# Shaping a minibinder against urease subunit gamma

The binder covers a largely helical surface of urease subunit gamma from Streptomyces anthocyanicus, where exposed leucines and a phenylalanine lie beside acidic and basic side chains. All structures and outcomes here are computed, and none has been tested by experiment.

Target sequence: MRLTPTERDRLLLFGAAELARARRARGLRLNVPEATALIADTVCEAARDGARLAQAIERARSVLGPDDVLPGVADVVTEVHVEAVFDDGSRLAVVADPVGGGGGGDDAPRGVLAGGGRPPPRGARRGPGANTAAG

Starting binder: SEELRRVERRFERARRFYERNRPRFPPELRIIFDRAAEKAERYLRRARAEEAAGDAERARFFADDFATYVNMMELVIEKFEEEERAAS

Folding the sequences together gives this model.
């Protein structure tokens, strides 16, 4: 199997995130690497599902709360930067204060678009690694 | 398409290897493989549906997604084989 370094990093991120999801399903609280991987992968998977950048960031900010992580993790994971491939190209997503509770004073708006219809995919949408050996 | 068929053969080969060796896979590798295979299967179905509908561009798009998760299945197998060599 031959992968570019970027493709390998994306696949390793997916693996780390799935392990974090499994731990969370067992009721365990996540450490820093686990929370970071889950947040970053949420952006990448949302992009692959057709979400726009803002929607992907909103989902990533909603996936973990303070009770889902070990004490202190929220204070350490203050921003998560992840490059993801969206319908209009690769974008750097910056997910600020993704665990929520890292010291208060944050007035970042919460998304309230719950229940809105997901727009259907239209036109060619390229997933991460459009340069991969898929062909 | 021929590219889709090549990835389908990789998918089936990875699945057969995993099924044959599953009791020896560490639990963490099983979690990752199972999820990657589930996603691969969903995108394969989408690619086939678009191919049948005559939308070659959308079929290629979903085939690329399918290939991404097949790559992950193969990476898990590679990791398993590395661990087996280190243990021997």
């Amino acid at each position: 199997m031959r992968l570019t370094p970027t493709e390998r990093d994306r696949l390793l991120l997916f693996g780390a995130a799935e392990l974090a999801r499994a731990r969370r399903a067992r009721g365990l609280r996540l450490n820093v690497p686990e929370a970071t991987a889950l947040i970053a992968d949420t952006v990448c998977e949302a992009a692959r599902d057709g979400a726009r950048l803002a929607q992907a960031i909103e989902r990533a900010r909603s996936v973990l709360g303070p009770d889902d992580v070990l004490p202190g993790v929220a204070d350490v994971v203050t921003e998560v930067h992840v490059e993801a491939v969206f319908d209009d190209g690769s974008r750097l997503a910056v997910v600020a204060d993704p665990v929520g509770g890292g010291g208060g004073g944050d007035d970042a708006p919460r998304g309230v678009l719950a229940g809105g219809g997901r727009p259907p995919p239209r036109g060619a949408r390229r997933g991460p690694g459009a340069n991969t050996a898929a062909g | 398409s021929e590219e889709l068929r090549r990835v389908e053969r990789r998918f089936e080969r990875a699945r057969r290897f995993y099924e044959r060796n599953r009791p020896r896979f560490p639990p963490e590798l099983r979690i990752i493989f199972d999820r990657a295979a589930e996603k691969a299967e969903r995108y394969l179905r989408r690619a086939r549906a678009e191919e049948a509908a005559g939308d070659a561009e959308r079929a290629r798009f979903f085939a690329d997604d399918f290939a991404t998760y097949v790559n992950m299945m193969e990476l898990v197998i590679e990791k398993f084989e590395e661990e087996e060599r280190a243990a021997s």

The 88-residue binder meets the target with its second and third helices. Each round makes substitutions in the parent sequence, the best binder so far, and is judged against it.

## Round 1: isoleucine 32 to valine, alanine 56 to glutamate

This pair is predicted to be damaging. Ile32, in the binder's second helix, rests on target Gly15 and Leu19. The shorter valine keeps both and adds target Phe14 as the binder shifts, while position 56 makes no lasting contact. The contacts do not explain the loss.

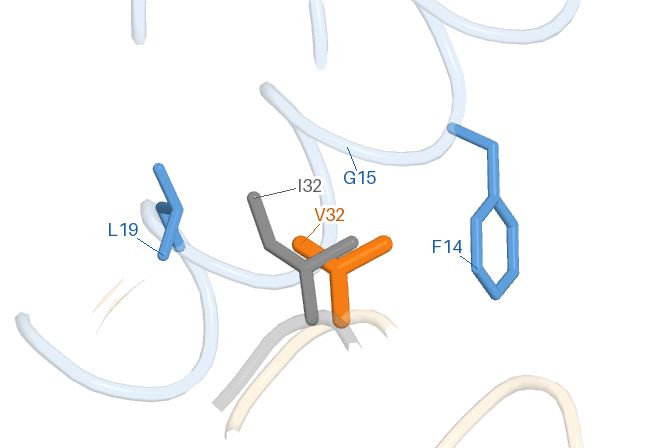
Isoleucine 32 to valine near Phe14, Gly15 and Leu19, with the old side chain gray, the new one orange and target residues blue. Each close-up shows one of several predicted models, with close polar atoms joined by dashes; a bond that most other predictions lack is treated as absent in the text.

## Round 2: arginine 35 to glutamate, glutamate 57 to methionine

The prediction is severe damage, with no reliable placement of the binder. Its Arg35 lies against target Phe14 and forms a salt bridge with target Glu18, so glutamate plausibly turns attraction into repulsion. Position 57 lies outside the parent's interface.

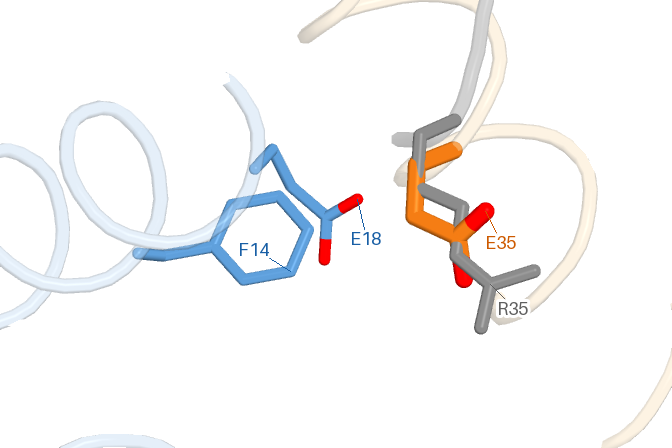
Arginine 35 to glutamate, with target Phe14 and Glu18.

## Round 3: methionine 72 to glutamine, leucine 75 to glutamate

Together these third-helix substitutions are predicted to be damaging. Gln72 keeps methionine's contacts with target Leu11 and Phe14, while Glu75 keeps target Leu11 but loses target Met1 as the binder moves. Polar groups probably suit this oily patch poorly.

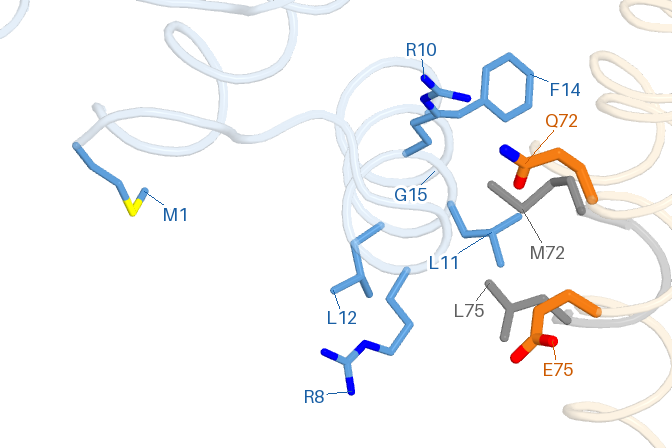
Methionine 72 to glutamine and leucine 75 to glutamate, near target Met1, Leu11 and Phe14.

## Round 4: glutamate 3 to alanine, tyrosine 69 to tryptophan

Heavy damage is predicted, and no dependable complex emerges. Binder Tyr69 touches target Phe14 and Arg48 and hydrogen-bonds to target Glu45 and Arg48. Tryptophan is bulkier and lacks the hydroxyl, making it a likelier cause than position 3, which has no stable contact.

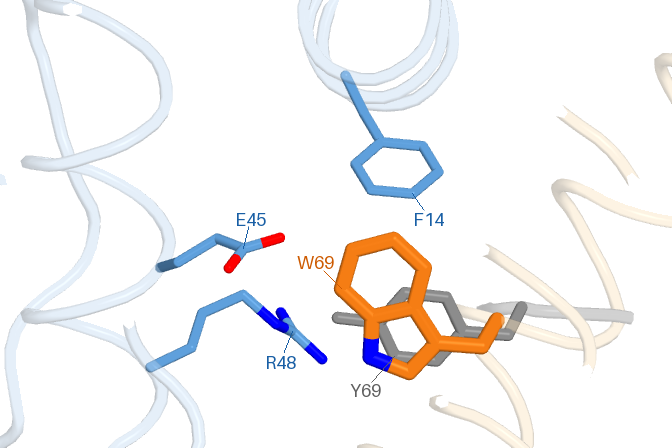
Tyrosine 69 to tryptophan, with target Phe14, Glu45 and Arg48.

## Round 5: lysine 39 to asparagine, phenylalanine 61 to aspartate

These are predicted to be very damaging, leaving the binder's position uncertain. Its Lys39 lies on target Phe14 and pairs with target Glu45, and asparagine lacks both the reach and the charge. Binder Phe61 only grazes target Arg125, but either substitution could contribute.

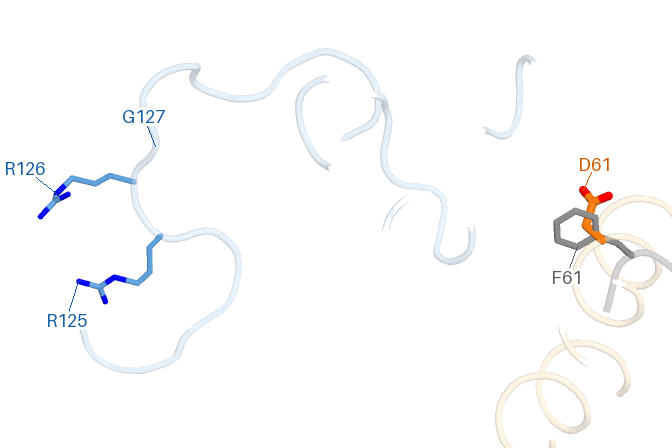
Phenylalanine 61 to aspartate, near target Arg125, Arg126 and Gly127.

## Round 6: leucine 75 to arginine

On its own, this substitution is predicted to be damaging. Arginine still touches target Leu11 but loses target Met1, and the shifted binder's Ile31 leaves target Ala22. Taken with round 3, this suggests that position 75 prefers a hydrophobic side chain to either charge.

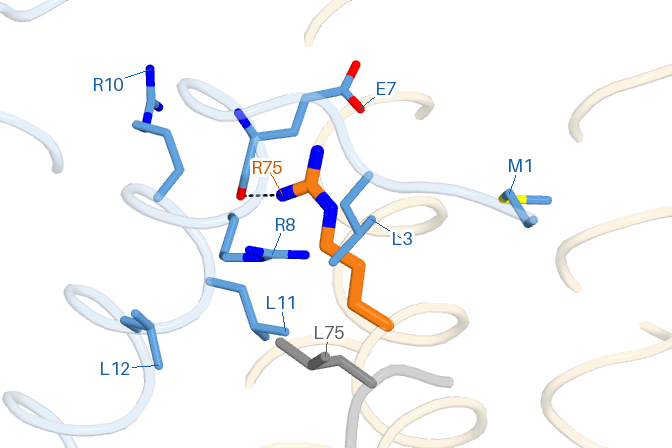
Leucine 75 to arginine, near target Met1, Leu3 and Leu11.

## Round 7: arginine 58 to lysine, threonine 68 to glutamate

The pair is predicted to be strongly advantageous and becomes the parent sequence. Binder Thr68 only brushes target Leu11 and Arg48, whereas glutamate forms salt bridges with target Arg10 and Arg48. The binder resettles: its Ile32 and Ala36 reach target Phe14, and its Asp65 stops pairing with target Arg48. Position 58 loses faint contacts with the target's tail. The new bridges are a plausible explanation, though the substitutions arrive together.

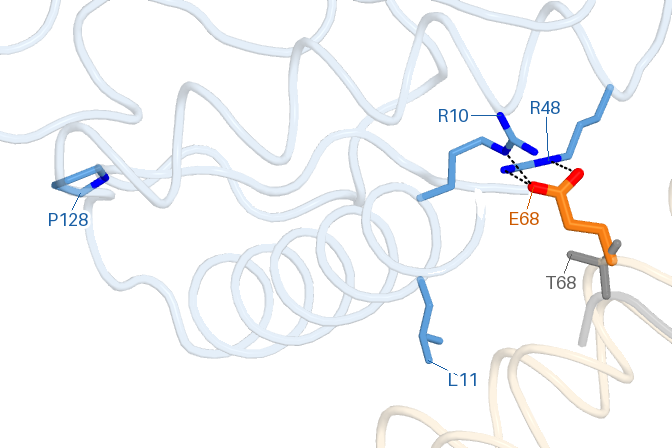
Threonine 68 to glutamate, with target Arg10, Leu11 and Arg48.

## Round 8: alanine 36 to aspartate, phenylalanine 61 to tryptophan

Predicted damage is severe, with no trustworthy docking. Binder Ala36 now sits against target Phe14, where a carboxylate would be poorly hydrated. Binder Phe61 now nestles among target Arg48, Gly50, Phe86 and Asp87, which tryptophan may crowd.

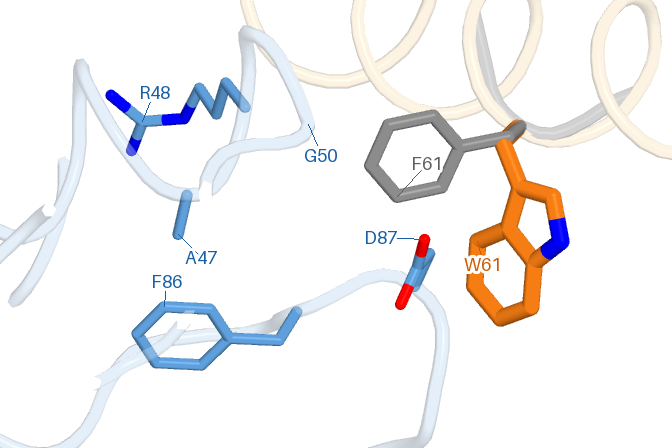
Phenylalanine 61 to tryptophan, overlaid on the earlier pose beside target Arg48, Gly50, Phe86 and Asp87.

## Round 9: glutamate 68 to arginine

The charge reversal is predicted to be highly damaging. Both bridges to target Arg10 and Arg48 disappear, and the new arginine pairs with target Glu7 instead. The binder shifts, its Tyr43 leaving target Arg48 and Asp49. Repulsion from the target arginines is a likely cause.

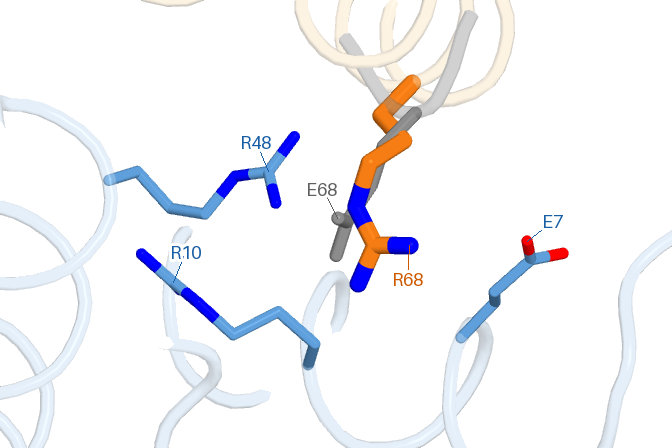
Glutamate 68 to arginine, with target Glu7, Arg10 and Arg48.

## Round 10: tyrosine 69 to leucine, glutamate 78 to leucine

This combination is also predicted to be very damaging, and yields no convincing complex. Leucine cannot make binder Tyr69's hydrogen bonds to target Glu45 and Arg48, while binder Glu78 merely skims target Met1 and Arg8. Tyrosine's ring and hydroxyl may both matter, although neither replacement is tried alone.

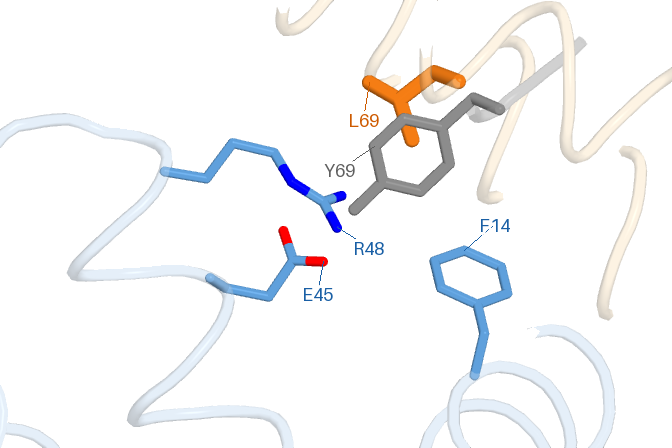
Tyrosine 69 to leucine, with target Phe14, Glu45 and Arg48.

## Round 11: glutamate 68 to serine

Serine is predicted to be damaging. It trades the salt bridges for a hydrogen bond to target Arg48, which also pairs with binder Asp65 again. These contacts apparently compensate only in part.

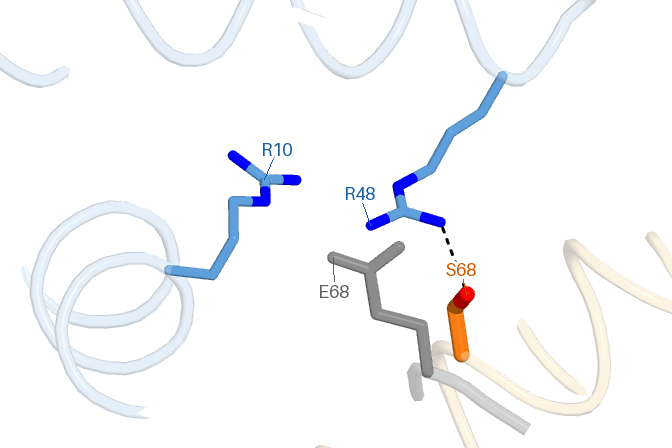
Glutamate 68 to serine, with target Arg10 and Arg48.

## Round 12: glutamate 68 to alanine

Here the predicted damage is large. Alanine loses both bridges and touches target Pro128 in a shifted complex, where binder Tyr43 and Arg46 no longer hold target Asp49. In this parent, a polar partner for the target arginines seems to steady the wider interface.

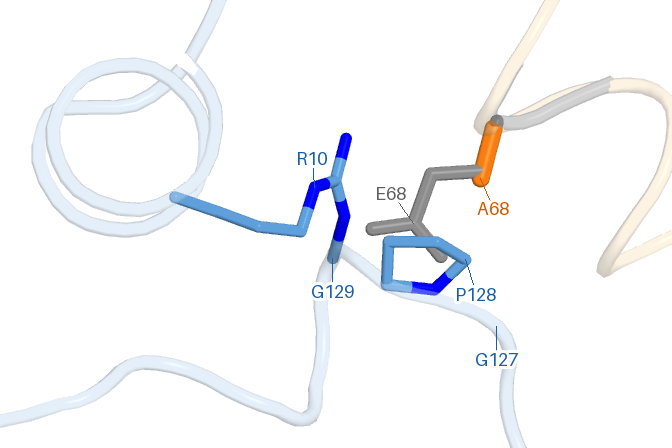
Glutamate 68 to alanine, with the old binder overlaid on the new pose near target Arg10 and Pro128.

## Round 13: glutamate 51 to alanine

This substitution is predicted to be advantageous and is carried forward. Neither side chain at this second-helix position makes a lasting target contact, so contacts cannot explain the gain. Alanine's preference for helices is one possibility.

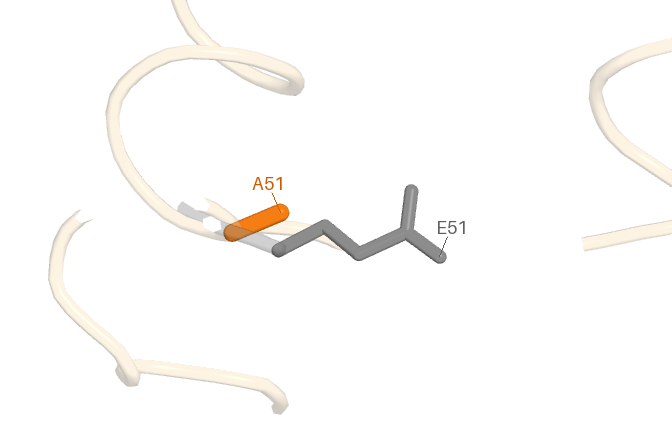
Glutamate 51 to alanine, with no target residue close enough to draw.

## Round 14: glutamate 28 to aspartate, tyrosine 43 to arginine

The two are predicted to be strongly damaging. Position 28 keeps touching target Leu19. Binder Tyr43 lies on target Arg48 and hydrogen-bonds to target Asp49; arginine stays on Arg48 and forms salt bridges with target Glu45 and Asp49. Binder Phe61 loses target Gly50, but so large a decline is not evident from the contacts.

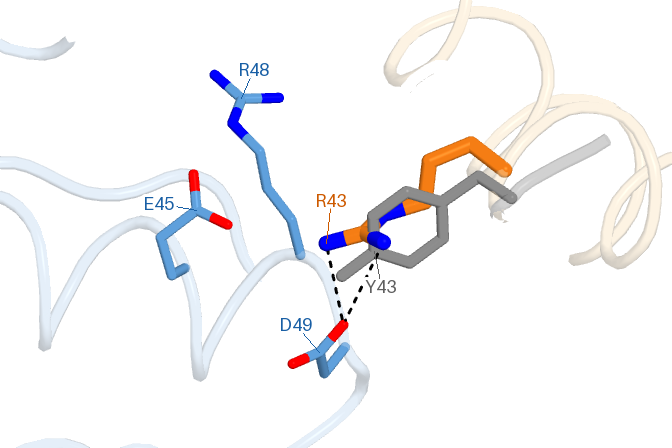
Tyrosine 43 to arginine, with target Glu45, Arg48 and Asp49.

## Round 15: aspartate 65 to tryptophan, glutamate 78 to leucine

Substantial damage is predicted. Binder Trp65 keeps target Arg48 and adds target Val85, and binder Leu78 reaches target Leu3. However, the binder moves and its Glu68 loses the bridge to target Arg48. The added bulk may disturb more than it contributes.

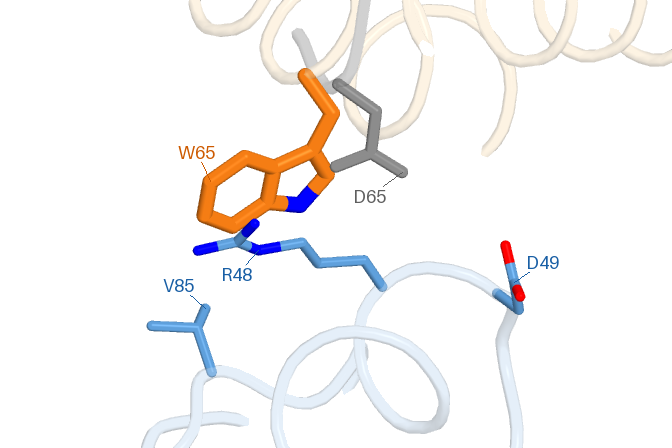
Aspartate 65 to tryptophan, with target Arg48, Asp49 and Val85.

## Round 16: tyrosine 43 to arginine, aspartate 65 to valine

This pairing is predicted to be advantageous and becomes the parent sequence. Binder Arg43 forms a salt bridge with target Asp49, which binder Arg46 gives up, and hydrogen-bonds to the backbone of target Arg48. Valine rests on Arg48 as aspartate did, perhaps suiting its aliphatic stem. Binder Tyr69 loses its hydrogen bond to that arginine. Since Arg43 also appears in round 14, its value may depend on the accompanying substitution.

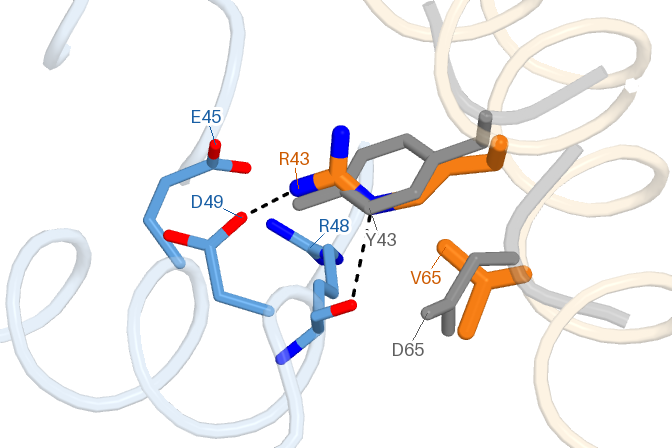
Tyrosine 43 to arginine and aspartate 65 to valine, with target Glu45, Arg48 and Asp49.

## Round 17: glutamate 28 to aspartate, glutamate 68 to serine

These are predicted to be tolerated, with essentially no change, and the parent stays. Binder Asp28 still touches target Leu19, but Ser68 loses both bridges and only grazes target Leu11. Given serine's cost in round 11, the current parent may rely less on those bridges.

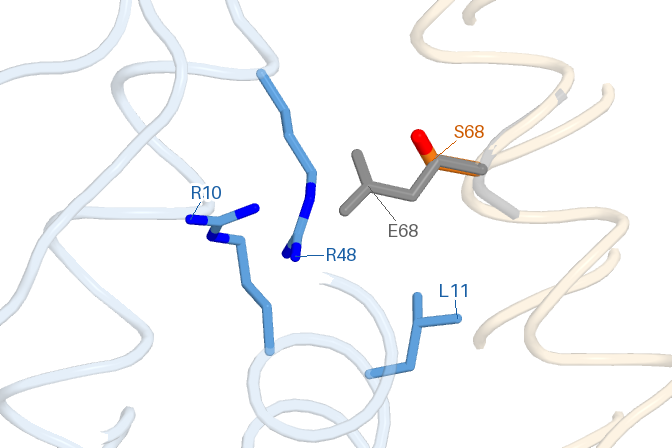
Glutamate 68 to serine, with target Arg10, Leu11 and Arg48.

## Round 18: arginine 10 to phenylalanine, glutamate 68 to tyrosine

The prediction for this pair is damaging. The binder's own position 10 loses a marginal contact with target Met1. Tyr68 replaces the bridges with packing against target Arg10, Arg48, Thr132 and Ala133 and a hydrogen bond to Arg48. The ring may displace the binder, whose Leu75 leaves target Leu11 and whose Lys39 approaches the like-charged target Arg21.

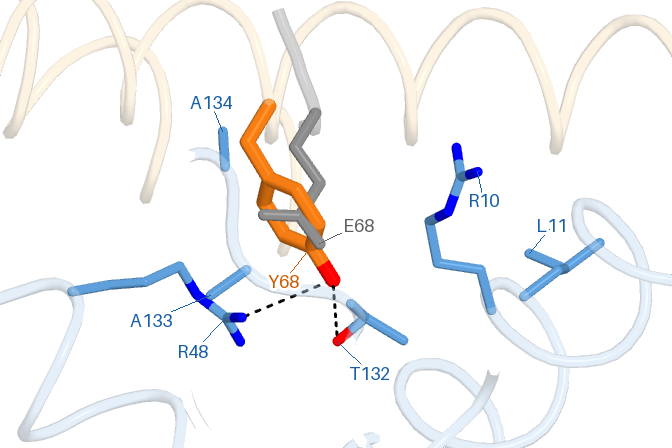
Glutamate 68 to tyrosine, near target Arg10, Arg48, Thr132 and Ala133.

## Round 19: arginine 43 to serine, glutamate 68 to aspartate

Both together are predicted to be tolerated, leaving the parent in place. Binder Ser43 lets go of target Arg48 and Asp49, and the shorter Asp68 forms neither of glutamate's bridges. Binder Arg35 gains target Phe14, but the contacts do not show why these losses cost so little.

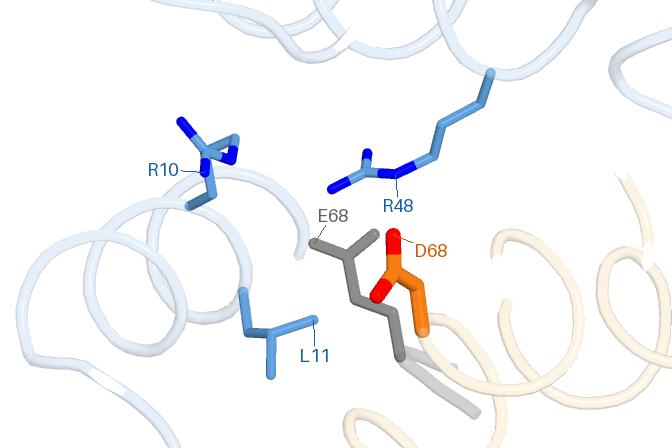
Glutamate 68 to aspartate, with target Arg10, Leu11 and Arg48.

## The resulting design

The best design comes from round 16 and carries Arg43, Ala51, Lys58, Val65 and Glu68. Its interface is modelled with confidence and predicted to be much better than the starting one.

Final binder: SEELRRVERRFERARRFYERNRPRFPPELRIIFDRAAEKAERRLRRARAEAAAGDAEKARFFADVFAEYVNMMELVIEKFEEEERAAS

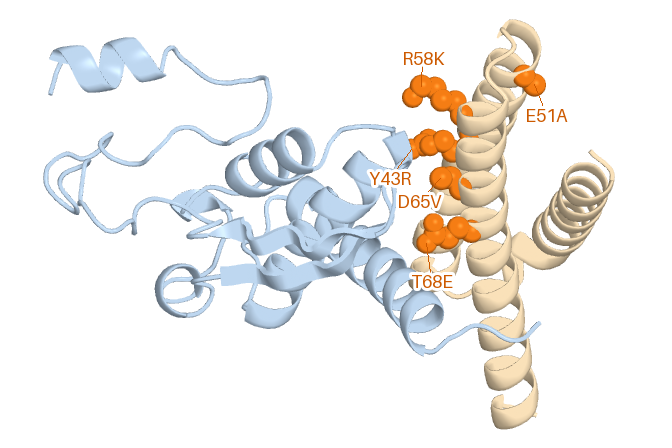
The final complex, with the target pale blue, the binder pale orange and side chains that differ from the start as orange spheres.

## What this target wants

The predictions favor a hydrophobic center, with binder Ile31, Ile32, Ala36, Met72 and Leu75 covering target Leu11, Phe14, Leu19 and Ala22. Nearby, they favor long basic side chains at binder positions 35 and 39, facing target Glu18 and Glu45, and tyrosine at 69, linking target Phe14, Glu45 and Arg48. Binder Phe61 and Phe62 extend the interface over target loops. Much of this rests on retained contacts and paired substitutions.

Around target Arg10, Arg48 and Asp49, the predictions favor glutamate at binder position 68, with Arg43 and Val65 as a pair. In that setting, small polar residues at 68 are tolerated in the combinations tried.

The predictions discourage charge at binder position 75, arginine or alanine at 68 and, less certainly, acids at 35 and 36 or larger rings at 61, 65, 68 and 69. Extra contacts do not by themselves make a better predicted interface, particularly when established ones are lost.